Designing an antibody against a putative Fis-like DNA-binding protein

This site asks a binder to satisfy opposite charges at once. Acidic and basic side chains line its helices, with nonpolar groups between them and at the end of the chain, so a charge that suits one patch may repel the next. The target is a putative Fis-like DNA-binding protein from bacteria, and the binder is an antibody Fv.

Target sequence: MTQNNLDSLNETKISLRENVAEVMRHYFASLKGEEPCNVYDFFLDEIEEPLLTVVMKYTRNNQSEAARILGVSRGTLRTMLKKFDML

Starting design: VH: QVQLVQSGAEVKKPGASVKVSCKASGYSLTQRSMHWVRQAPGQGLEWMGTISGHRGRINYAQKFQGRVSMTRDTSTSTVYMELSSLRYEDTAVYYCARITKMFGKDDDDDDDDPEHYWGQGTLVTVSS VL: QSVLTQPASVSGSPGQSITISCTGTSSDIGDDDPISWYQQHPGKAPKLMIYEVSYRASGVSSRFSGSKSGNTASLTISGLQAEDEADYYCFSFGFFNTVVFGGGTKLTVL

Predicted starting complex, target first:
């Protein structure tokens, strides 16, 4: 996947990168004195789950093909699937 | 052993709300999603919604959006389903269920077979 | 929005083989989820019989088998027995832990 592919598929006129920054700015502004924690893992989960969902459907649940498309080992893919109750 | 134990039967009037509990034992609620499924007398299974294991994210079936609330308390290992603005057609047995996905399993994997667990069911009767 | 269509009822005699169909709709990317099967006797919770099209759940008799051709999944019960009389539901998973059930098929053993 290239940046041009990603930008061309975004119909909101805001890049994925800009959407992420905007969401995170809103999150930090909404804390009202609460201490932020686990932001990296929380955010990563928000991206990983829909990505896995779409890639698994695209490959008709072929784990080896999904791993190849994602650029990870099949073992890594299976660990991610188990985290999201997909395996 | 995994066990799902639900609260007892309830009788409610139209317009009221009901909250059904489901206590899970033998695993942590953060490991697997919990589903709510109902079955009206003589009818089929109807999926109401899911609360995910990892982050507790919720998806409601469109039919129940706006009337259903699903919550969990991981410290007591209990999941709740609340249905408001009850109607006569909401008379049903309500189940909590752990329904496991096994996307892309093949013959040479060493994963365990999926284990599905269902609560005993909670009859909710809506009558005047 | 997935819909799983099953016949309302099927019947068979002891010793026969019967097949229950489950037909899904075809759509663009993301609609080709594998079908699984529950058996439900009256007053009981459903029991998983077949998952991921054709894998038999633990403790399920080899008389039960699953298959798929195109958008139609099939549950086949060979050597039909009286205790097989039950309701049978196909189901699949949608996006983000959603579940779609078929309407159910009542199997009568005559």
């Amino acid at each position: 996947m290239t940046q041009n592919n990603l930008d061309s598929l975004n119909e909101t006129k805001i890049s994925l990168r800009e959407n992420v920054a905007e969401v995170m700015r809103h999150y930090f502004a909404s804390l009202k004195g609460e201490e932020p924690c686990n932001v990296y893992d929380f955010f990563l989960d928000e991206i990983e789950e829909p990505l896995l969902t779409v890639v698994m459907k695209y490959t008709r649940n072929n784990q080896s093909e999904a791993a190849r498309i994602l650029g990870v080992s099949r073992g890594t893919l299976r660990t991610m699937l188990k985290k999201f109750d997909m395996l | 052993q995994v066990q799902l134990v639900q609260s007892g039967a309830e009788v409610k009037k139209p317009g009221a709300s009901v909250k059904v509990s489901c206590k899970a034992s033998g695993y942590s609620l953060t490991q697997r999603s919990m589903h709510w499924v109902r079955q009206a007398p003589g009818q089929g299974l109807e999926w109401m919604g899911t609360i995910s294991g990892h982050r507790g994210r919720i998806n409601y079936a469109q039919k129940f959006q706006g009337r259903v609330s699903m919550t969990r308390d991981t410290s007591t290992s209990t999941v709740y389903m609340e249905l408001s603005s009850l109607r006569y057609e909401d008379t049903a047995v309500y189940y909590c269920a752990r329904i496991t996905k096994m996307f892309g399993k093949d013959d040479d994997d060493d994963d365990d077979d999926p284990e599905h667990y269902w609560g005993q069911g909670t009859l909710v009767t809506v009558s005047s | 929005q997935s819909v799983l269509t099953q016949p309302a009822s099927v019947s068979g005699s002891p010793g026969q083989s019967i097949t229950i169909s489950c037909t899904g709709t075809s759509s663009d990317i993301g609609d080709d989820d594998p079908i699984s099967w529950y058996q439900q006797h009256p007053g009981k919770a459903p029991k998983l019989m077949i998952y991921e099209v054709s894998y038999r759940a633990s403790g399920v008799s080899s008389r039960f088998s699953g298959s798929k051709s195109g958008n139609t999944a099939s549950l086949t019960i060979s050597g039909l027995q009286a205790e097989d009389e039950a309701d049978y539901y196909c189901f699949s998973f949608g996006f983000f832990n959603t579940v779609v059930f078929g309407g159910g098929t009542k199997l009568t053993v005559l």

All structures and outcomes here are computer predictions, untested by experiment. Numbering runs sequentially along each chain; binder residues are marked heavy or light, and all others belong to the target. Each round mutates the template, the best design up to that point.

At the start, the heavy chain's CDR-H1 meets D85 and L87, CDR-H2 faces D45 and E46, and CDR-H3 runs along M86 and offers aspartates to R74, R78 and K82. The light chain covers the stretch from E49 to R60.

1. Does heavy S33T/R57S with light F96D help or hurt? It hurts predicted binding badly. In the template, heavy S33 hydrogen-bonds to D85, heavy R57 pairs with E46, and light F96 rests against E49 and P50. The mutant cannot be placed reliably, so its contacts are unknown. Removing a positive charge and adding a negative one beside target glutamates is a plausible cause.

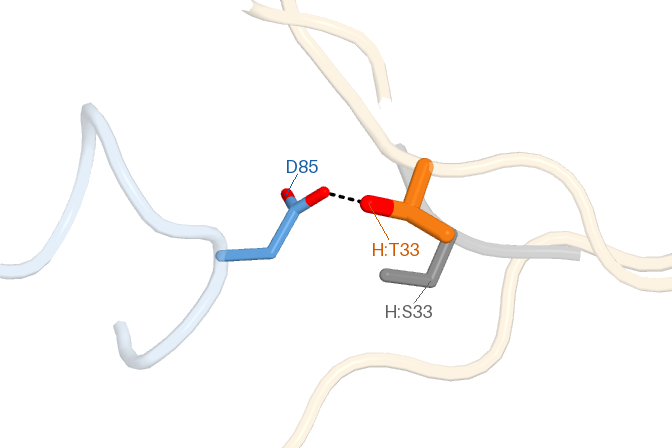
Heavy S33T near D85, with the old side chain gray, the new one orange and target residues blue. These views use one predicted model apiece and draw its polar contacts as dashes; a bond that most other predictions lack is treated as absent in the text.

2. Does heavy M34I/K101Q with light D32Y leave binding unchanged? No, predicted binding goes up, and this becomes the template. In CDR-L1, light Y32 gives up the aspartate's salt bridge to R60 but lies against K57, R60 and N61, with a backbone hydrogen bond to K57. A ring may suit those long basic side chains. Heavy Q101 keeps the lysine's contact with M86, while heavy position 34 stays off the target. No single mutation can be credited.

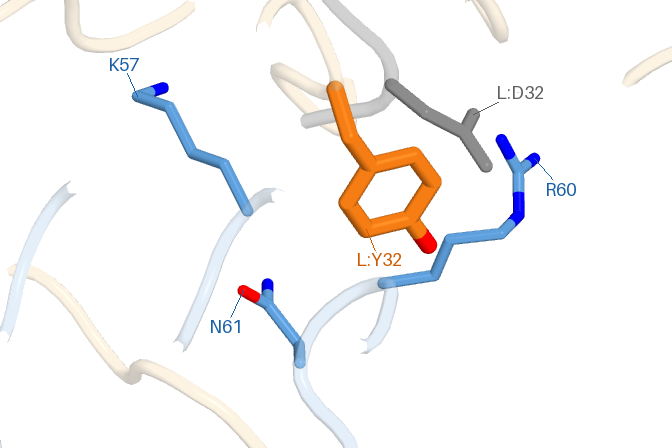
Light D32Y with target K57, R60 and N61.

3. Predict the consequence of heavy Q31E/R55N/F103L for target engagement. Probably stronger engagement, and the mutations are kept. Heavy N55 replaces a salt bridge to D45 with a hydrogen bond. Heavy L103 trades the phenylalanine's M56 contact for N61, retaining M86 and the backbone hydrogen bonds to Q63 and M86. Heavy position 31 only grazes D85 either way. These contacts do not readily explain the gain.

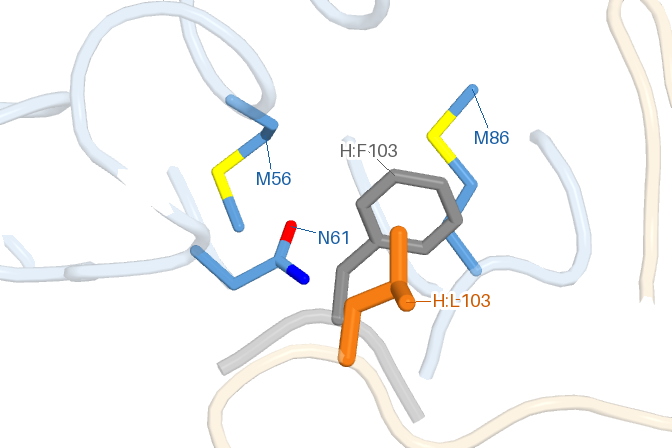
Heavy F103L with target M56, N61 and M86.

4. Does heavy T100I with light P34G/F95L help or hurt? It hurts, by prediction. In CDR-L3, light F95 sits against T53, which leucine scarcely reaches. The other mutated positions remain peripheral, but light D33 loses its salt bridge to K57 and light Y32 leaves R60. Replacing a rigid proline with glycine may loosen that loop.

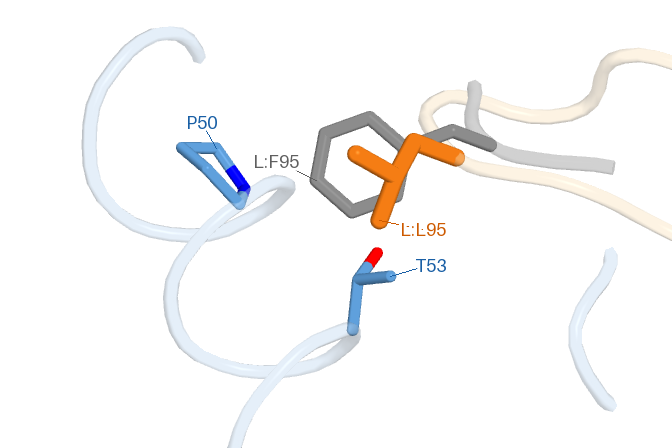
Light F95L with target P50 and T53.

5. Does heavy G104L with light D31H/F96L leave binding unchanged? No, modelled binding goes down. Light L96 preserves the contacts with E49 and P50, and light position 31 stays marginal. Heavy L104 gains contact with N61, but neighbouring heavy L103 loses its backbone hydrogen bonds to Q63 and M86. A side chain in place of glycine may prevent CDR-H3 from seating properly.

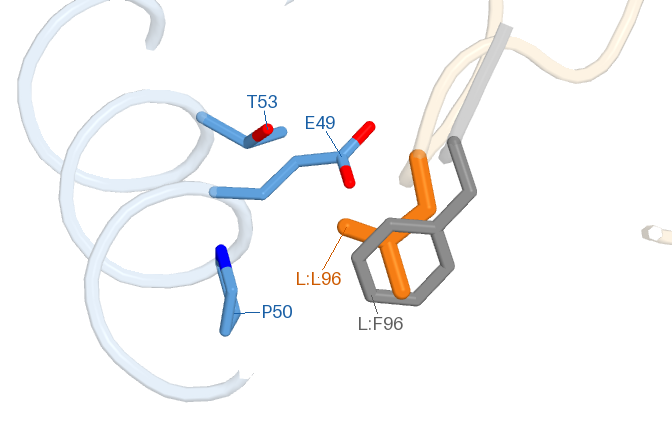
Light F96L with target E49, P50 and T53.

6. Predict the consequence of heavy M102I with light D31W/F96R for target engagement. Probably weaker engagement. Light W31 adds contact with V54 and K57, and heavy I102 holds L87 as methionine does. Light R96, however, abandons P50 and hardly meets E49, despite the opposite charge. Losing the ring's nonpolar contact may outweigh what tryptophan adds.

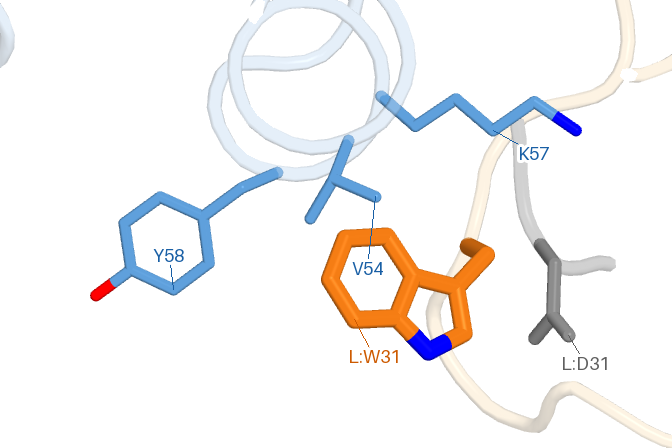
Light D31W with target V54, K57 and Y58, the old binder laid onto the new pose.

7. Does heavy M102I/L103A with light Y32L help or hurt? Neither, in the prediction, so the template stays. Heavy A103 loses side-chain contact with N61 and M86 yet keeps its backbone hydrogen bonds, suggesting that these matter more than bulk. Heavy I102 still meets L87. Light L32 lets go of R60, while a new salt bridge from heavy D112 to R78 may compensate.

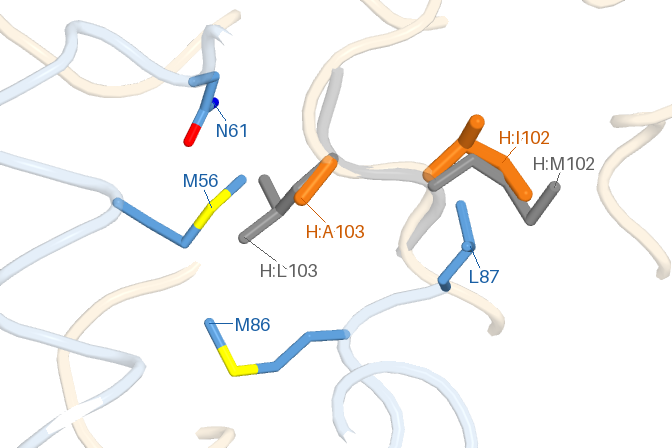
Heavy L103A/M102I with target M56, N61, M86 and L87.

8. Does heavy Q101L with light P34Y/N97P leave binding unchanged? No, predicted binding falls sharply. Heavy L101 still touches M86, but its backbone hydrogen bond shifts from L87 to D85. Light Y34 reaches K57 while the light D33 salt bridge to K57 disappears, as does the light Y32 contact with R60. Light P97 loses a faint contact with D85. As in round 4, disturbing CDR-L1 is a possible cost.

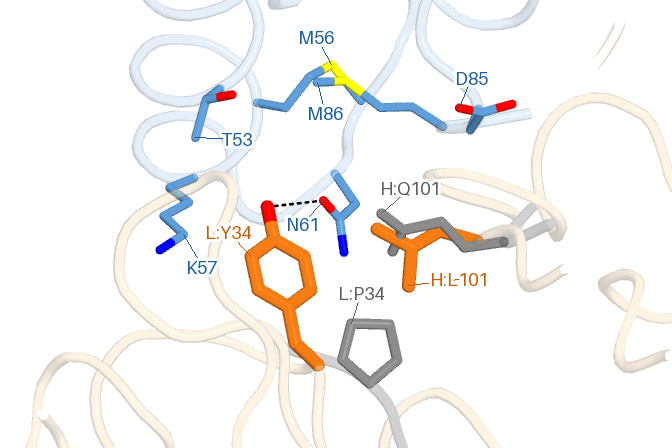
Heavy Q101L and light P34Y with target T53, M56, K57, N61, D85 and M86.

9. Predict the consequence of heavy H54R/D109Q with light Y32E for target engagement. Probably weaker engagement. Heavy R54 turns a hydrogen bond to D45 into a salt bridge, but brings positive charge close to K83. Heavy Q109 still touches R74 and R78 without the aspartate's ionic pairing. Light E32 stays against R60 and adds a backbone hydrogen bond to N61. The heavy-chain charge changes look the likelier culprits.

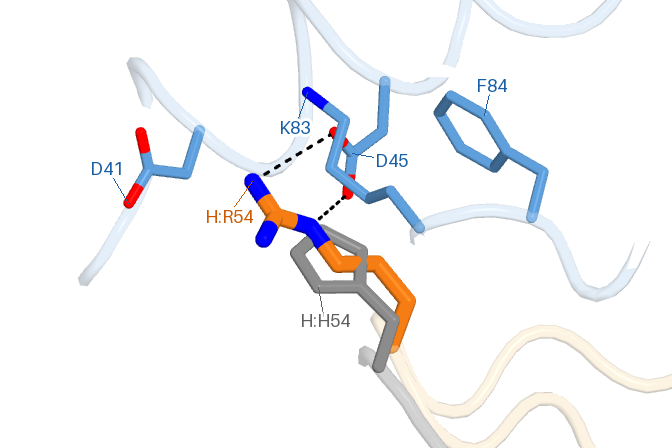
Heavy H54R with target D41, D45, K83 and F84.

10. Does heavy R32T/G104F with light F95Y help or hurt? The model says it hurts greatly. Heavy T32 loses the arginine's salt bridge to D85 and hydrogen bond to the L87 backbone. Heavy F104 presses against N61 and Q63, while heavy M102 leaves L87 and heavy D109 releases R74. Light Y95 keeps T53 and adds K57. The loosened hold on the target's tail may dominate.

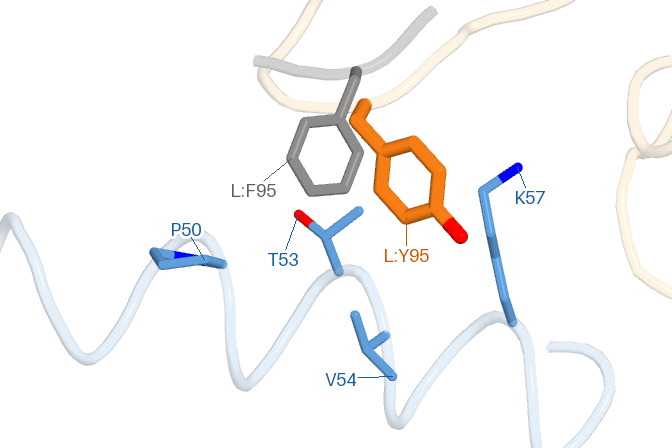
Light F95Y with target P50, T53, V54 and K57.

11. Does heavy Q101I/L103N with light F95Q leave binding unchanged? No, computed binding drops steeply. Heavy N103 loses both side-chain packing and the backbone hydrogen bonds that even alanine preserves. Heavy I101 shifts its backbone bond from L87 to D85, heavy M102 leaves L87, and light Q95 loses T53. Polar amides seem poorly suited to these nonpolar contacts, though their effects cannot be separated.

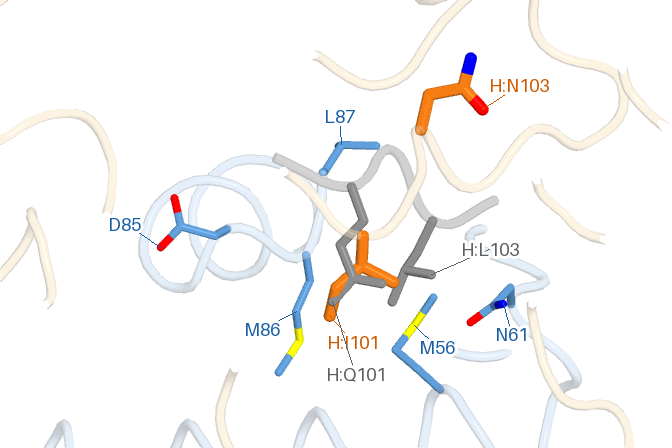
Heavy L103N/Q101I with target M56, N61, D85, M86 and L87.

12. Predict the consequence of heavy R32K/M102R with light P34S for target engagement. Probably weaker engagement. Heavy K32 retains the charge but not the arginine's bonds to D85 and L87. Heavy R102 exchanges contact with L87 for a position near the like-charged R78, and heavy D109 loses its salt bridges to R74 and R78, which suggests electrostatic disruption. Light S34 stays peripheral.

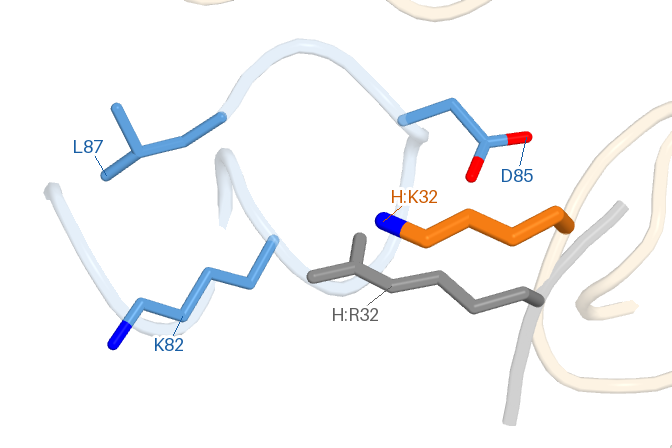
Heavy R32K with target K82, D85 and L87.

13. Does heavy S52R/E115R with light Y55N help or hurt? It helps predicted binding, and the mutant becomes the template. In CDR-H2, heavy S52 makes no lasting contact, whereas arginine forms salt bridges with E49 and D85, lies against F84 and hydrogen-bonds to its backbone. Heavy R32 gives up its own D85 salt bridge. The other mutated residues stay off the target, making heavy R52 the likely, though not isolated, contributor.

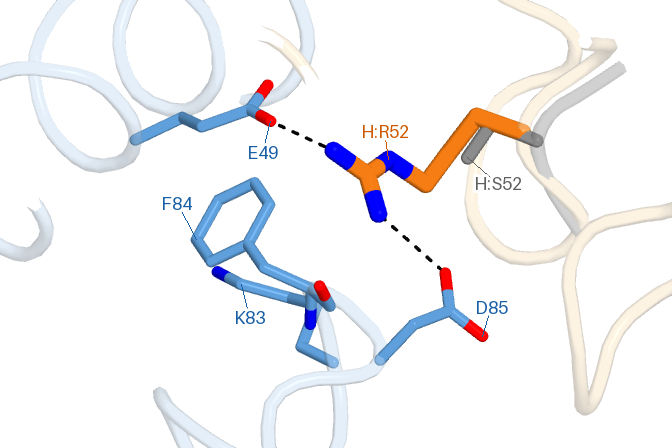
Heavy S52R with target E49, K83, F84 and D85.

14. Does heavy R32W/T100V/L103V leave binding unchanged? Yes, essentially unchanged in the model, and the template stands. Heavy W32 replaces hydrogen bonds to the K82 and L87 backbones with packing against D85 and L87, and heavy V100 moves against D85. Heavy V103 keeps the leucine's contacts and adds L81. These gains may offset losses that include the heavy D109 salt bridge to R78.

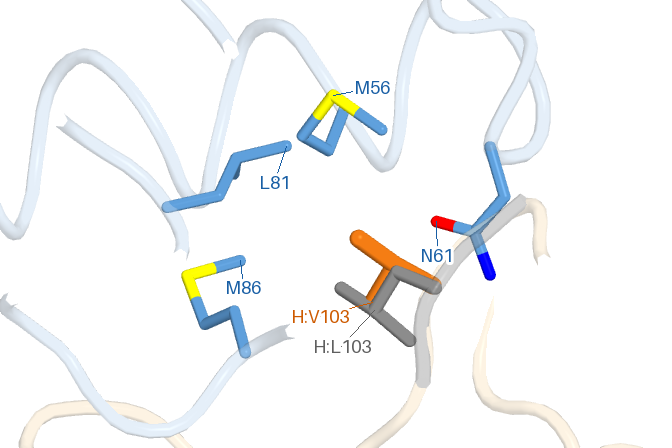
Heavy L103V with target M56, N61, L81 and M86.

15. Predict the consequence of heavy R57K with light Y32A/F96T for target engagement. Probably weaker engagement. Heavy K57 keeps the salt bridge to E46 but loses F42. Light A32 retains K57 without reaching R60, and light T96 loses P50. Each replacement is smaller, so the decline plausibly reflects reduced coverage of the target.

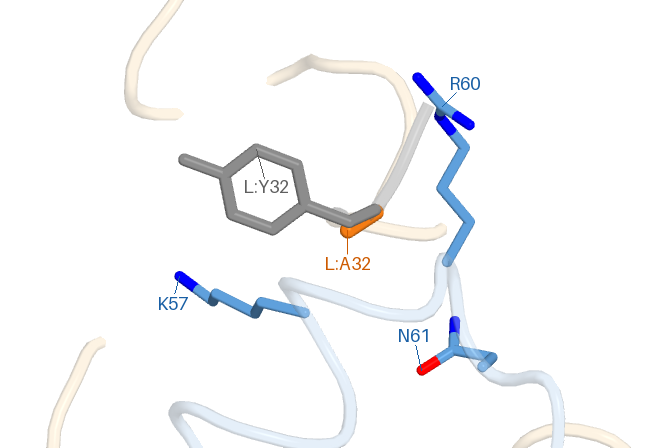
Light Y32A with target K57, R60 and N61.

16. Does heavy R57G with light P34Q/N97R help or hurt? It is predicted to hurt severely. Light R97 gains a salt bridge to E49, and light Q34 touches K57 and hydrogen-bonds to N61. Heavy G57, though, forfeits F42 and E46, while heavy M102 loses L87 and heavy D109 loses R74. The new polar contacts apparently cannot repay these losses.

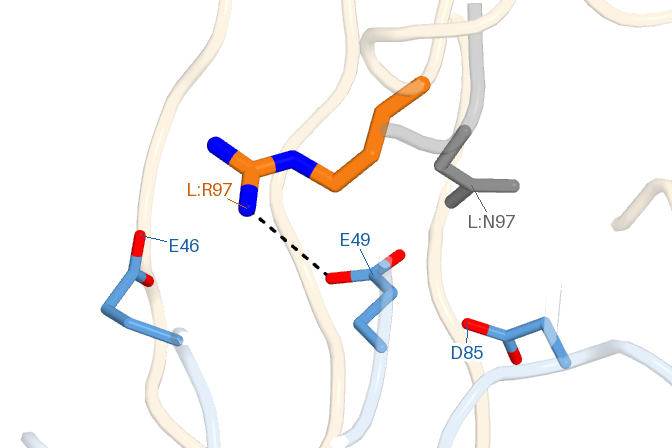
Light N97R with target E46, E49 and D85.

The best design is the round 13 template, predicted to bind far better than the start, with a confidently modelled interface. It carries heavy Q31E/M34I/S52R/R55N/K101Q/F103L/E115R and light D32Y/Y55N.

Final design: VH: QVQLVQSGAEVKKPGASVKVSCKASGYSLTERSIHWVRQAPGQGLEWMGTIRGHNGRINYAQKFQGRVSMTRDTSTSTVYMELSSLRYEDTAVYYCARITQMLGKDDDDDDDDPRHYWGQGTLVTVSS VL: QSVLTQPASVSGSPGQSITISCTGTSSDIGDYDPISWYQQHPGKAPKLMIYEVSNRASGVSSRFSGSKSGNTASLTISGLQAEDEADYYCFSFGFFNTVVFGGGTKLTVL

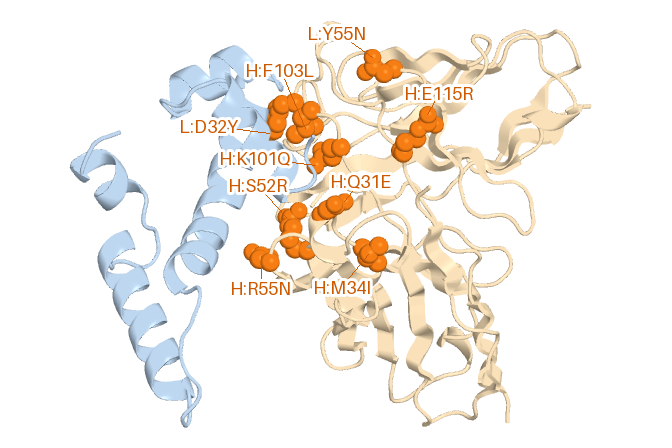
The final complex, with the target pale blue, the binder pale orange and side chains that differ from the start as orange spheres.

What does this target want? Because mutations come in groups, each preference is an inference. The predictions favor charges matched patch by patch: arginine at heavy 52 between E49 and D85, arginine at heavy 57 over E46 and F42, aspartates at heavy 109 and 111 facing R74, R78 and K82, and aspartate at light 33 facing K57. Neutral polar residues at heavy 33, 54 and 55 serve D85 and D45.

Along the target's tail, they favor CDR-H3 backbone hydrogen bonds, with glutamine at heavy 101, nonpolar side chains at heavy 102 and 103, and glycine at heavy 104. Heavy 103 tolerates a range of sizes, and heavy 32 accepts arginine or tryptophan. On the light chain, they favor phenylalanines at 95 and 96 over P50, T53 and V54, proline at 34, and tyrosine at 32, although leucine is tolerated there.

The predictions disfavor positive charge crowding K83 or R78, polar replacements for the nonpolar contact residues, bulk at heavy 104, and new contacts gained at the expense of the hold on M86 and L87.